# Reading a minibinder interface, substitution by substitution

The target is a bacterial virulence-associated protein, and the binder is a helical miniprotein of 94 residues.

Target sequence: MGIATNSSNQLANDFKEHFTGKLDEDTMKRTINTLETITEPQLKAATSYGASGSLASLVLYVKAQCNINGGKSFNGSAWGISFPGGGALFGDVYLADASSLDQLYSETTRFTFTATPVYTAFYFFDSKDNLLGHFQAGSVSTVAGAGSGSGSWS

Starting design: NEEEKEEKLDRLAEFVASPEGQNNPEYKELKRKFLANLDNPDGVRETFAEFLEFLKRKVPDFDEELYRELAEKFDKLPDAFVELLRRLAELEQQ

Predicted starting complex, target first:
Amino acid sequence: MGIATNSSNQLANDFKEHFTGKLDEDTMKRTINTLETITEPQLKAATSYGASGSLASLVLYVKAQCNINGGKSFNGSAWGISFPGGGALFGDVYLADASSLDQLYSETTRFTFTATPVYTAFYFFDSKDNLLGHFQAGSVSTVAGAGSGSGSWS
Amino acid sequence: NEEEKEEKLDRLAEFVASPEGQNNPEYKELKRKFLANLDNPDGVRETFAEFLEFLKRKVPDFDEELYRELAEKFDKLPDAFVELLRRLAELEQQ
Repeated sequence: MGIATNSSNQLANDFKEHFTGKLDEDTMKRTINTLETITEPQLKAATSYGASGSLASLVLYVKAQCNINGGKSFNGSAWGISFPGGGALFGDVYLADASSLDQLYSETTRFTFTATPVYTAFYFFDSKDNLLGHFQAGSVSTVAGAGSGSGSWS
Repeated sequence: NEEEKEEKLDRLAEFVASPEGQNNPEYKELKRKFLANLDNPDGVRETFAEFLEFLKRKVPDFDEELYRELAEKFDKLPDAFVELLRRLAELEQQ
């Protein structure tokens, strides 16, 4: 939807404007880049797997989990800005076009999250910042924000 | 060091996400205060400080040095945070 795409770009600009110099450079760069480059239509074209997860926020620090049904579990942590709280996530993991599930599991080292109280996404990257996949979920939480960090599947 | 800080932050986040944390009456009141002060940076600053005091009381091995670092960051961020929260709330309504 064009409104959602425009809102993501506005969020990236607002995040940059308000938090430059307040979070480390790498966190800022990866979060802004993710917010600028994602689109809803592109996110729905990939192979998907059912998944659940969780998100917990201490305002600047976030703990994230994503469990692919019948598969591996992602555990990660991030720095960013979000309303404190926690909640459960239910949705699907989508593979990026050039990626396999084995690559997602073995190559993920970094992630970015975006969240509202009703929707949360995780974007999984390798060490070269190539997108490997993403988790798109409905949520039952009060966490709202964005940030970037690291984690792995096990 | 950074790994030790992240482990301690993980424990705090696990508590906040847990049913024990989420259903705690003090946390629910703090959440209400955050929502009531979304356009008031001074109110957000006070509520962040109260939230950290809540965590200090509820998490058995709360690190005093980590507390001071978080409190300093919370004190410096309220105006920017209030603006981000307003923007996220507008995005949610779309």

Every structure and binding outcome here is computed from a modelled interface; none is measured.

The binder's helix 1 lies across target L58, Y61, K63 and W79. Helices 3 and 4 meet the target loops carrying V59 and P84, while the long helix 5 runs past target L60, F19 and I81 towards S7. Substitutions are always in the binder, and each mutant is built on and compared with the current lead, initially the starting design.

## Along helix 5

True or false: F74→N + Q94→L strengthens predicted binding.

Prediction: false; binding weakens, and the mutant is dropped. Binder F74 rests on target V59 and L60, and Q94 touches target I3 and hydrogen-bonds to S7. The mutant has no reliable placement. Losing either the hydrophobic ring or the polar amide could be responsible.

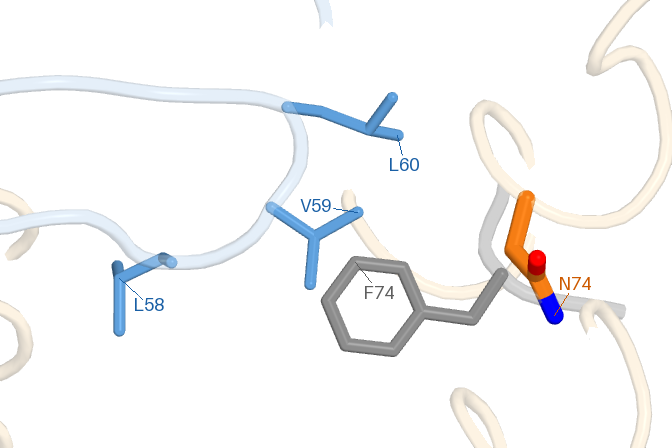
F74→N beside target L58, V59 and L60, with the old side chain gray, the new one orange and target residues blue. In every panel, a dashed line is a polar contact in that particular model; only those that persist from model to model count as bonds in the text.

Is modelled binding gained or reduced with L55→K + L88→Y?

Prediction: reduced, so the lead stands. Binder L55 only grazes target L58, whereas L88 nestles against target L11, A144 and G145. No convincing complex emerges. Tyrosine may crowd that space, or lysine may disturb helix 4.

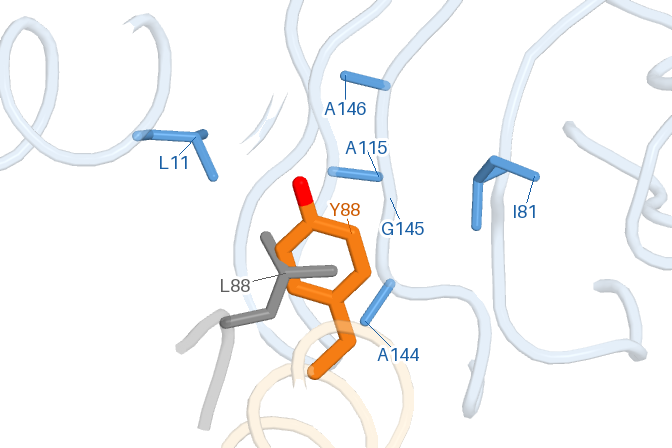
L88→Y near target L11, A144 and G145.

Verdict on K73→N + E92→K?

Prediction: detrimental, and neither is kept. Binder K73 leans on target L60, and E92 on target T116 and P117. One substitution shortens a side chain and the other reverses a charge, but with the mutant's position uncertain, the cause stays open.

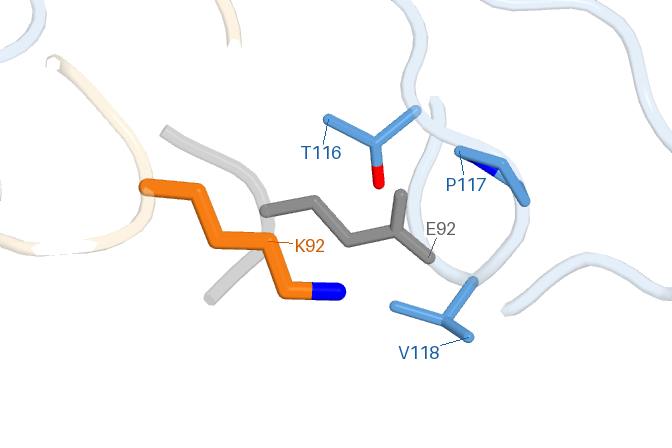
E92→K near target T116, P117 and V118.

Does D10→V + L84→A + L88→A improve predicted binding, or is it a liability?

Prediction: it's a liability, and is discarded. Binder D10 hydrogen-bonds to target Y61, L84 covers target F15, F19 and I81, and L88 reaches target L11. The mutant finds no dependable fit. Valine cannot make that bond, and the alanines probably leave hydrophobic gaps.

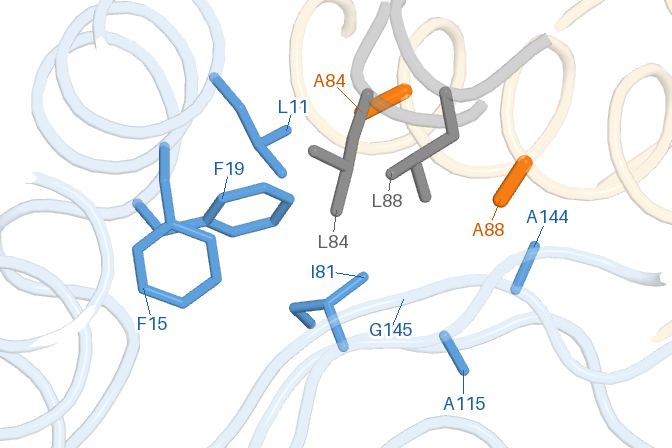
L84→A + L88→A near target L11, F15, F19 and I81.

## Helix 1 and the target's aromatic patch

Assess whether L9→I damages modelled binding.

Prediction: it does; binding suffers, and leucine stays. Binder L9 sits against the rings of target Y61 and W79, while the isoleucine version cannot be placed with confidence. Isoleucine is just as greasy but branches closer to the backbone, which suggests that shape matters here.

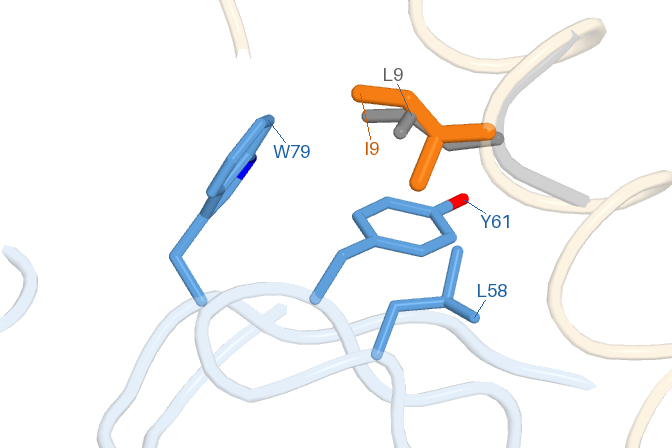
L9→I beside target L58, Y61 and W79.

Could A13→D give the binder a tighter predicted hold?

Prediction: no, a looser hold, so alanine remains. Binder A13 tucks against target L58. The mutant's pose is unresolved, but pressing a larger, charged group onto leucine is plausibly costly.

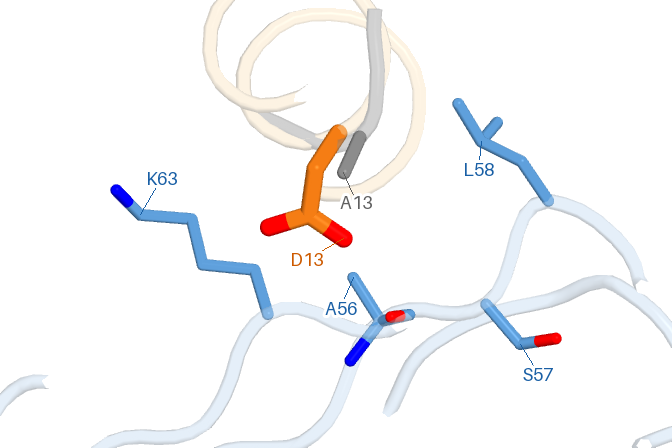
A13→D near target A56, L58 and K63.

True or false: E6→Y + F81→L strengthens predicted binding.

Prediction: true; binding improves, and this becomes the current lead. Binder E6 merely brushes target Y61 and W79, whereas Y6 lies against both and hydrogen-bonds to W79. Binder L81 keeps target I81 but gives up S82, and binder L77 leaves target L60. The added aromatic packing is an appealing explanation, though neither substitution is tried alone.

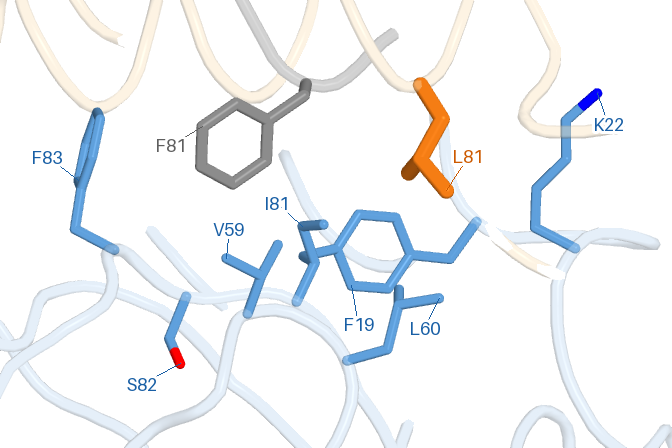
F81→L near target F19, I81 and S82.

## Around target K63 and the P84 loop

Is modelled binding gained or reduced with E14→D + Y27→F + K31→Q?

Prediction: gained, by a wide margin, and all three carry forward. In the current lead, binder E14 only touches target K63; D14 forms a salt bridge with it, while binder D10 loses its own. Binder Y27 skims target P84 and G85, but F27 settles onto them. At binder position 31, a hydrogen bond to target T142 gives way to one with P84's backbone, plus contact with F83. The loop seems more snugly held, but credit belongs to the set.

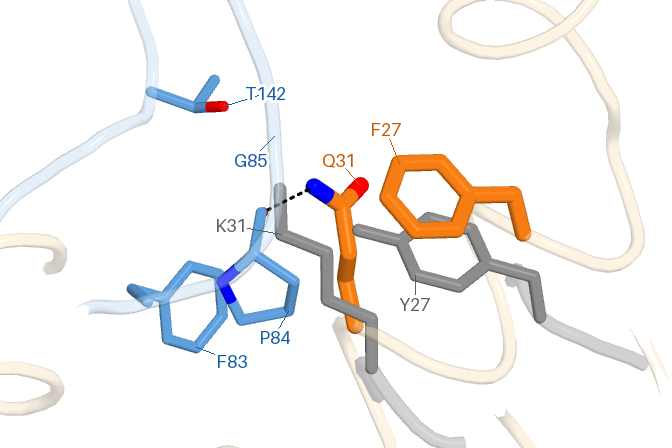
Y27→F + K31→Q around target F83, P84, G85 and T142.

Verdict on D10→W + L81→M?

Prediction: strongly detrimental, and both are dropped. Binder W10 touches target K63 and S77 but lacks aspartate's hydrogen bond to Y61, and binder Y6 loses its bond to target W79. Binder M81 spreads beyond target I81 to F19, S82 and F83. Wider contact apparently cannot offset the disruption around helix 1.

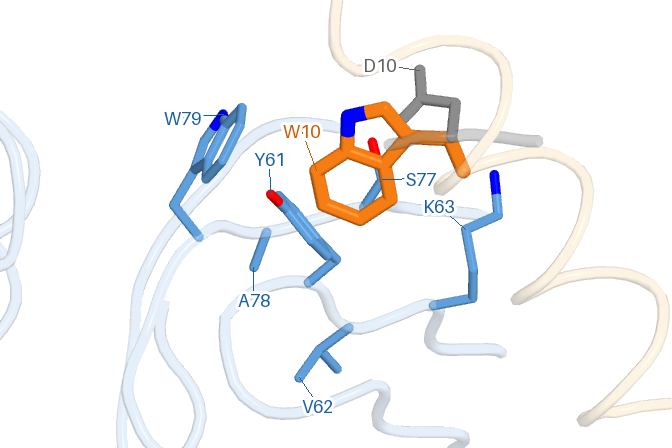
D10→W near target Y61, K63 and S77.

Does L9→I + R87→V improve predicted binding, or is it a liability?

Prediction: it's a serious liability, so the lead stands. Binder I9 retains target Y61 but loses W79. Binder R87 has no consistent partner in this lead, and valine only grazes target L11 and D14. Isoleucine's earlier result makes it the likelier culprit.

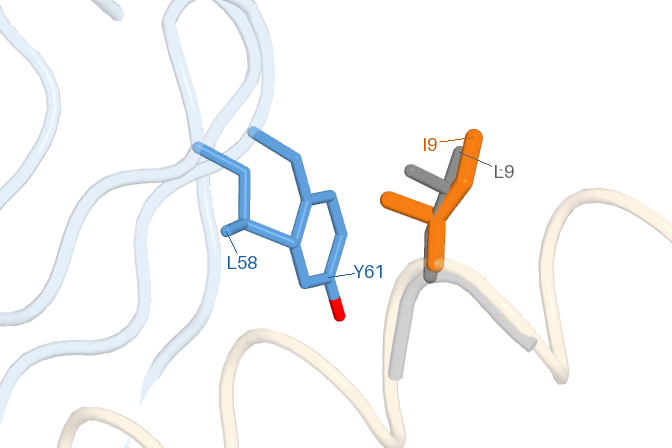
L9→I beside target L58 and Y61.

Assess whether F27→Q + F48→P damages modelled binding.

Prediction: it does, severely, and both phenylalanines stay. Binder F27 covers target P84 and G85, and F48 meets target V59; neither replacement keeps a steady contact. Binder Q31 also lets go of the target loop. Proline may additionally distort helix 4.

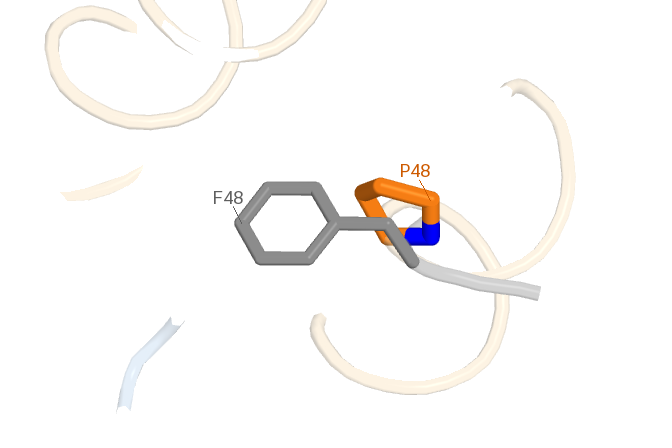
F48→P, with no target residue near enough to draw.

Could D10→E give the binder a tighter predicted hold?

Prediction: no, a far looser hold, so aspartate is retained. Binder E10 still touches target K63, but the hydrogen bond to Y61 disappears. The charge is identical, so the extra methylene probably misplaces the carboxylate.

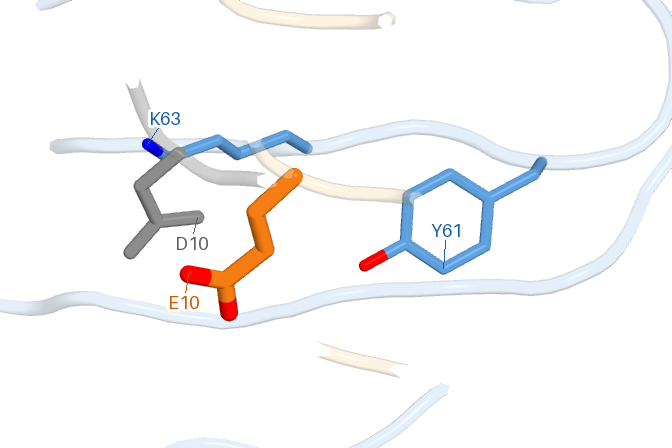
D10→E beside target Y61 and K63.

True or false: L9→K strengthens predicted binding.

Prediction: false; binding gets much weaker, and the lead is unchanged. Binder L9's seat on target Y61 and W79 gives way to no trustworthy pose at all. Alongside isoleucine, this suggests the site needs both leucine's shape and its nonpolar character.

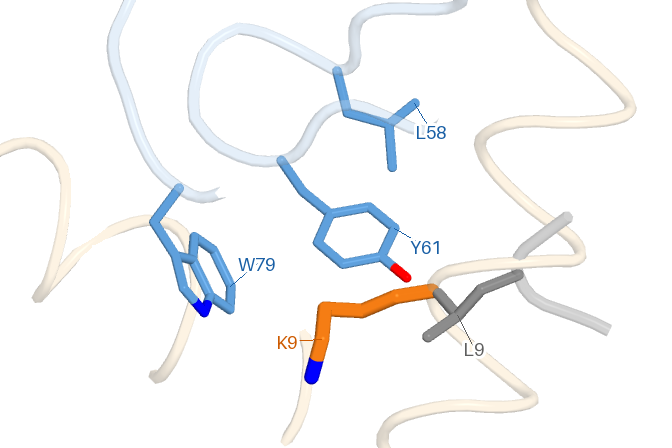
L9→K beside target L58, Y61 and W79.

## The glycine-rich stretch and helix 5's flank

Is modelled binding gained or reduced with Q22→M?

Prediction: gained, and this is the new current lead. Binder Q22 contacts target G86, while M22 shifts to G85. Glycine leaves backbone exposed, which a flexible, nonpolar side chain may cover well. Elsewhere, binder A13 gains target L58, binder L84 replaces L88 at target G145, and binder L77 leaves target L60.

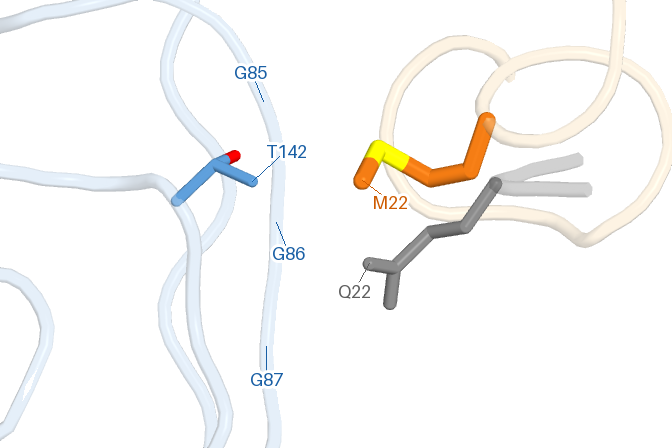
Q22→M near target G85, G86 and G87.

Verdict on L88→M?

Prediction: neutral, so leucine stays. Both binder residues rest on target A144, and their similar size and hydrophobicity probably make them interchangeable.

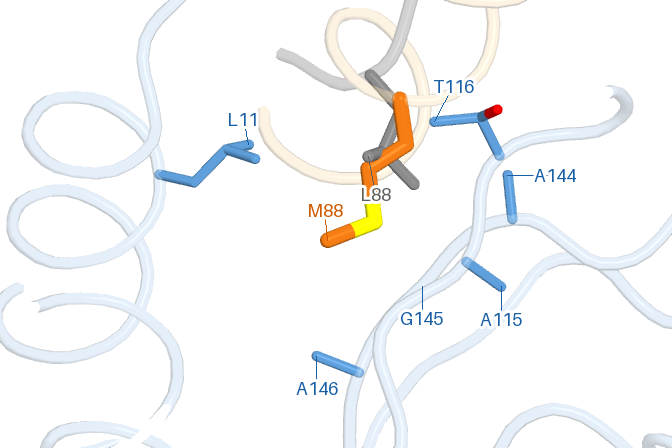
L88→M near target L11, A144 and G145.

Does F27→E improve predicted binding, or is it a liability?

Prediction: it's a liability, and is not kept. Binder F27 lies on target P84 and G85, but glutamate scarcely reaches G85, and binder Q31 loses target F83. New contacts elsewhere, including binder L38 with target F83, do not compensate. As with glutamine, a polar chain seems a poor stand-in for the ring.

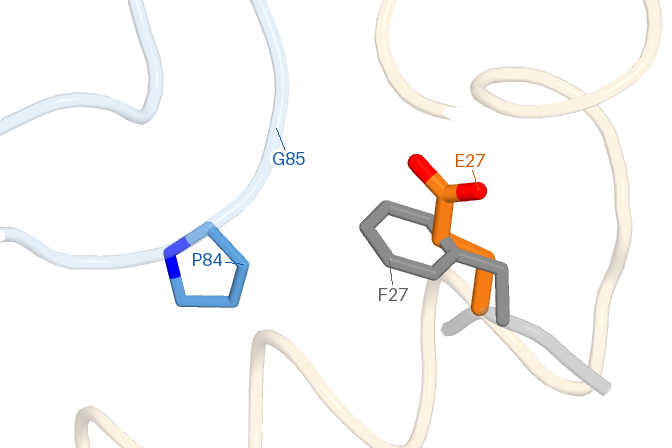
F27→E beside target P84 and G85.

Assess whether A80→E + L91→E damages modelled binding.

Prediction: it doesn't; binding is stable, and the lead stands. Binder position 80 trades target F19 for K22. Position 91 leaves target S7 and brings a negative charge near target D14. The effects may cancel, or both may be small.

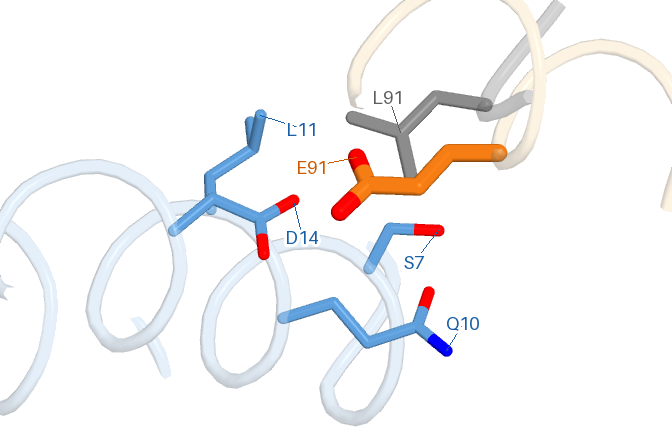
L91→E near target S7, Q10, L11 and D14.

Could E92→D give the binder a tighter predicted hold?

Prediction: no, the hold stays similar, and glutamate remains. Binder E92 touches target P117, while the shorter aspartate has no lasting partner; binder L84 also loses target F19. The P117 contact appears to contribute little.

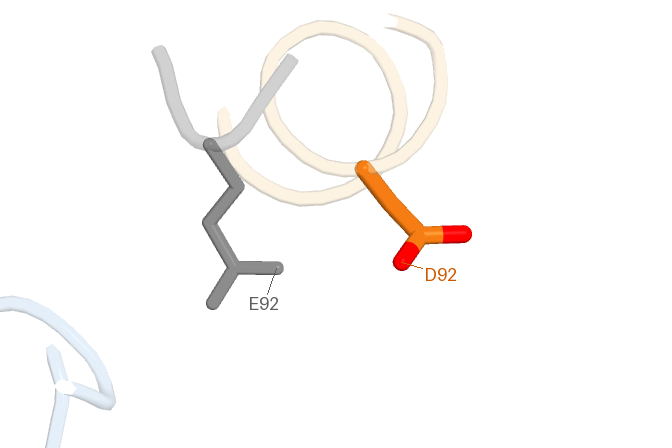
E92→D, with no target residue near enough to draw.

## What this target wants

The best design carries E6→Y + E14→D + Q22→M + Y27→F + K31→Q + F81→L. Its predicted binding is far better than the starting design's, with a confidently modelled interface.

Final design: NEEEKYEKLDRLADFVASPEGMNNPEFKELQRKFLANLDNPDGVRETFAEFLEFLKRKVPDFDEELYRELAEKFDKLPDALVELLRRLAELEQQ

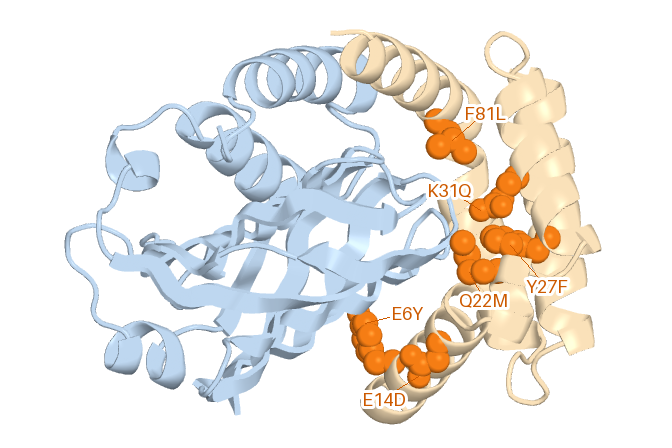
The final complex, with the target pale blue, the binder pale orange and side chains that differ from the start as orange spheres.

On binder helix 1, the predictions favor precise shapes: leucine at 9 against target Y61 and W79, aspartate at 10 to hydrogen-bond with Y61, and small alanine at 13 against L58. At the target's P84 loop, they favor binder F27 and M22 as nonpolar cover. Binder Y6, D14, Q31 and L81 belong to favorable combinations, though their separate contributions are unknown.

The predictions also favor keeping binder F48, F74 and L84 against target V59, L60, F19 and I81, on evidence from combined substitutions only. There is more freedom along helix 5, where M88, D92 and the E80 and E91 pair are tolerated.

Avoid charge at binder positions 9, 13 and 27, and distrust conservative-looking swaps on helix 1: even L9→I and D10→E weaken predicted binding.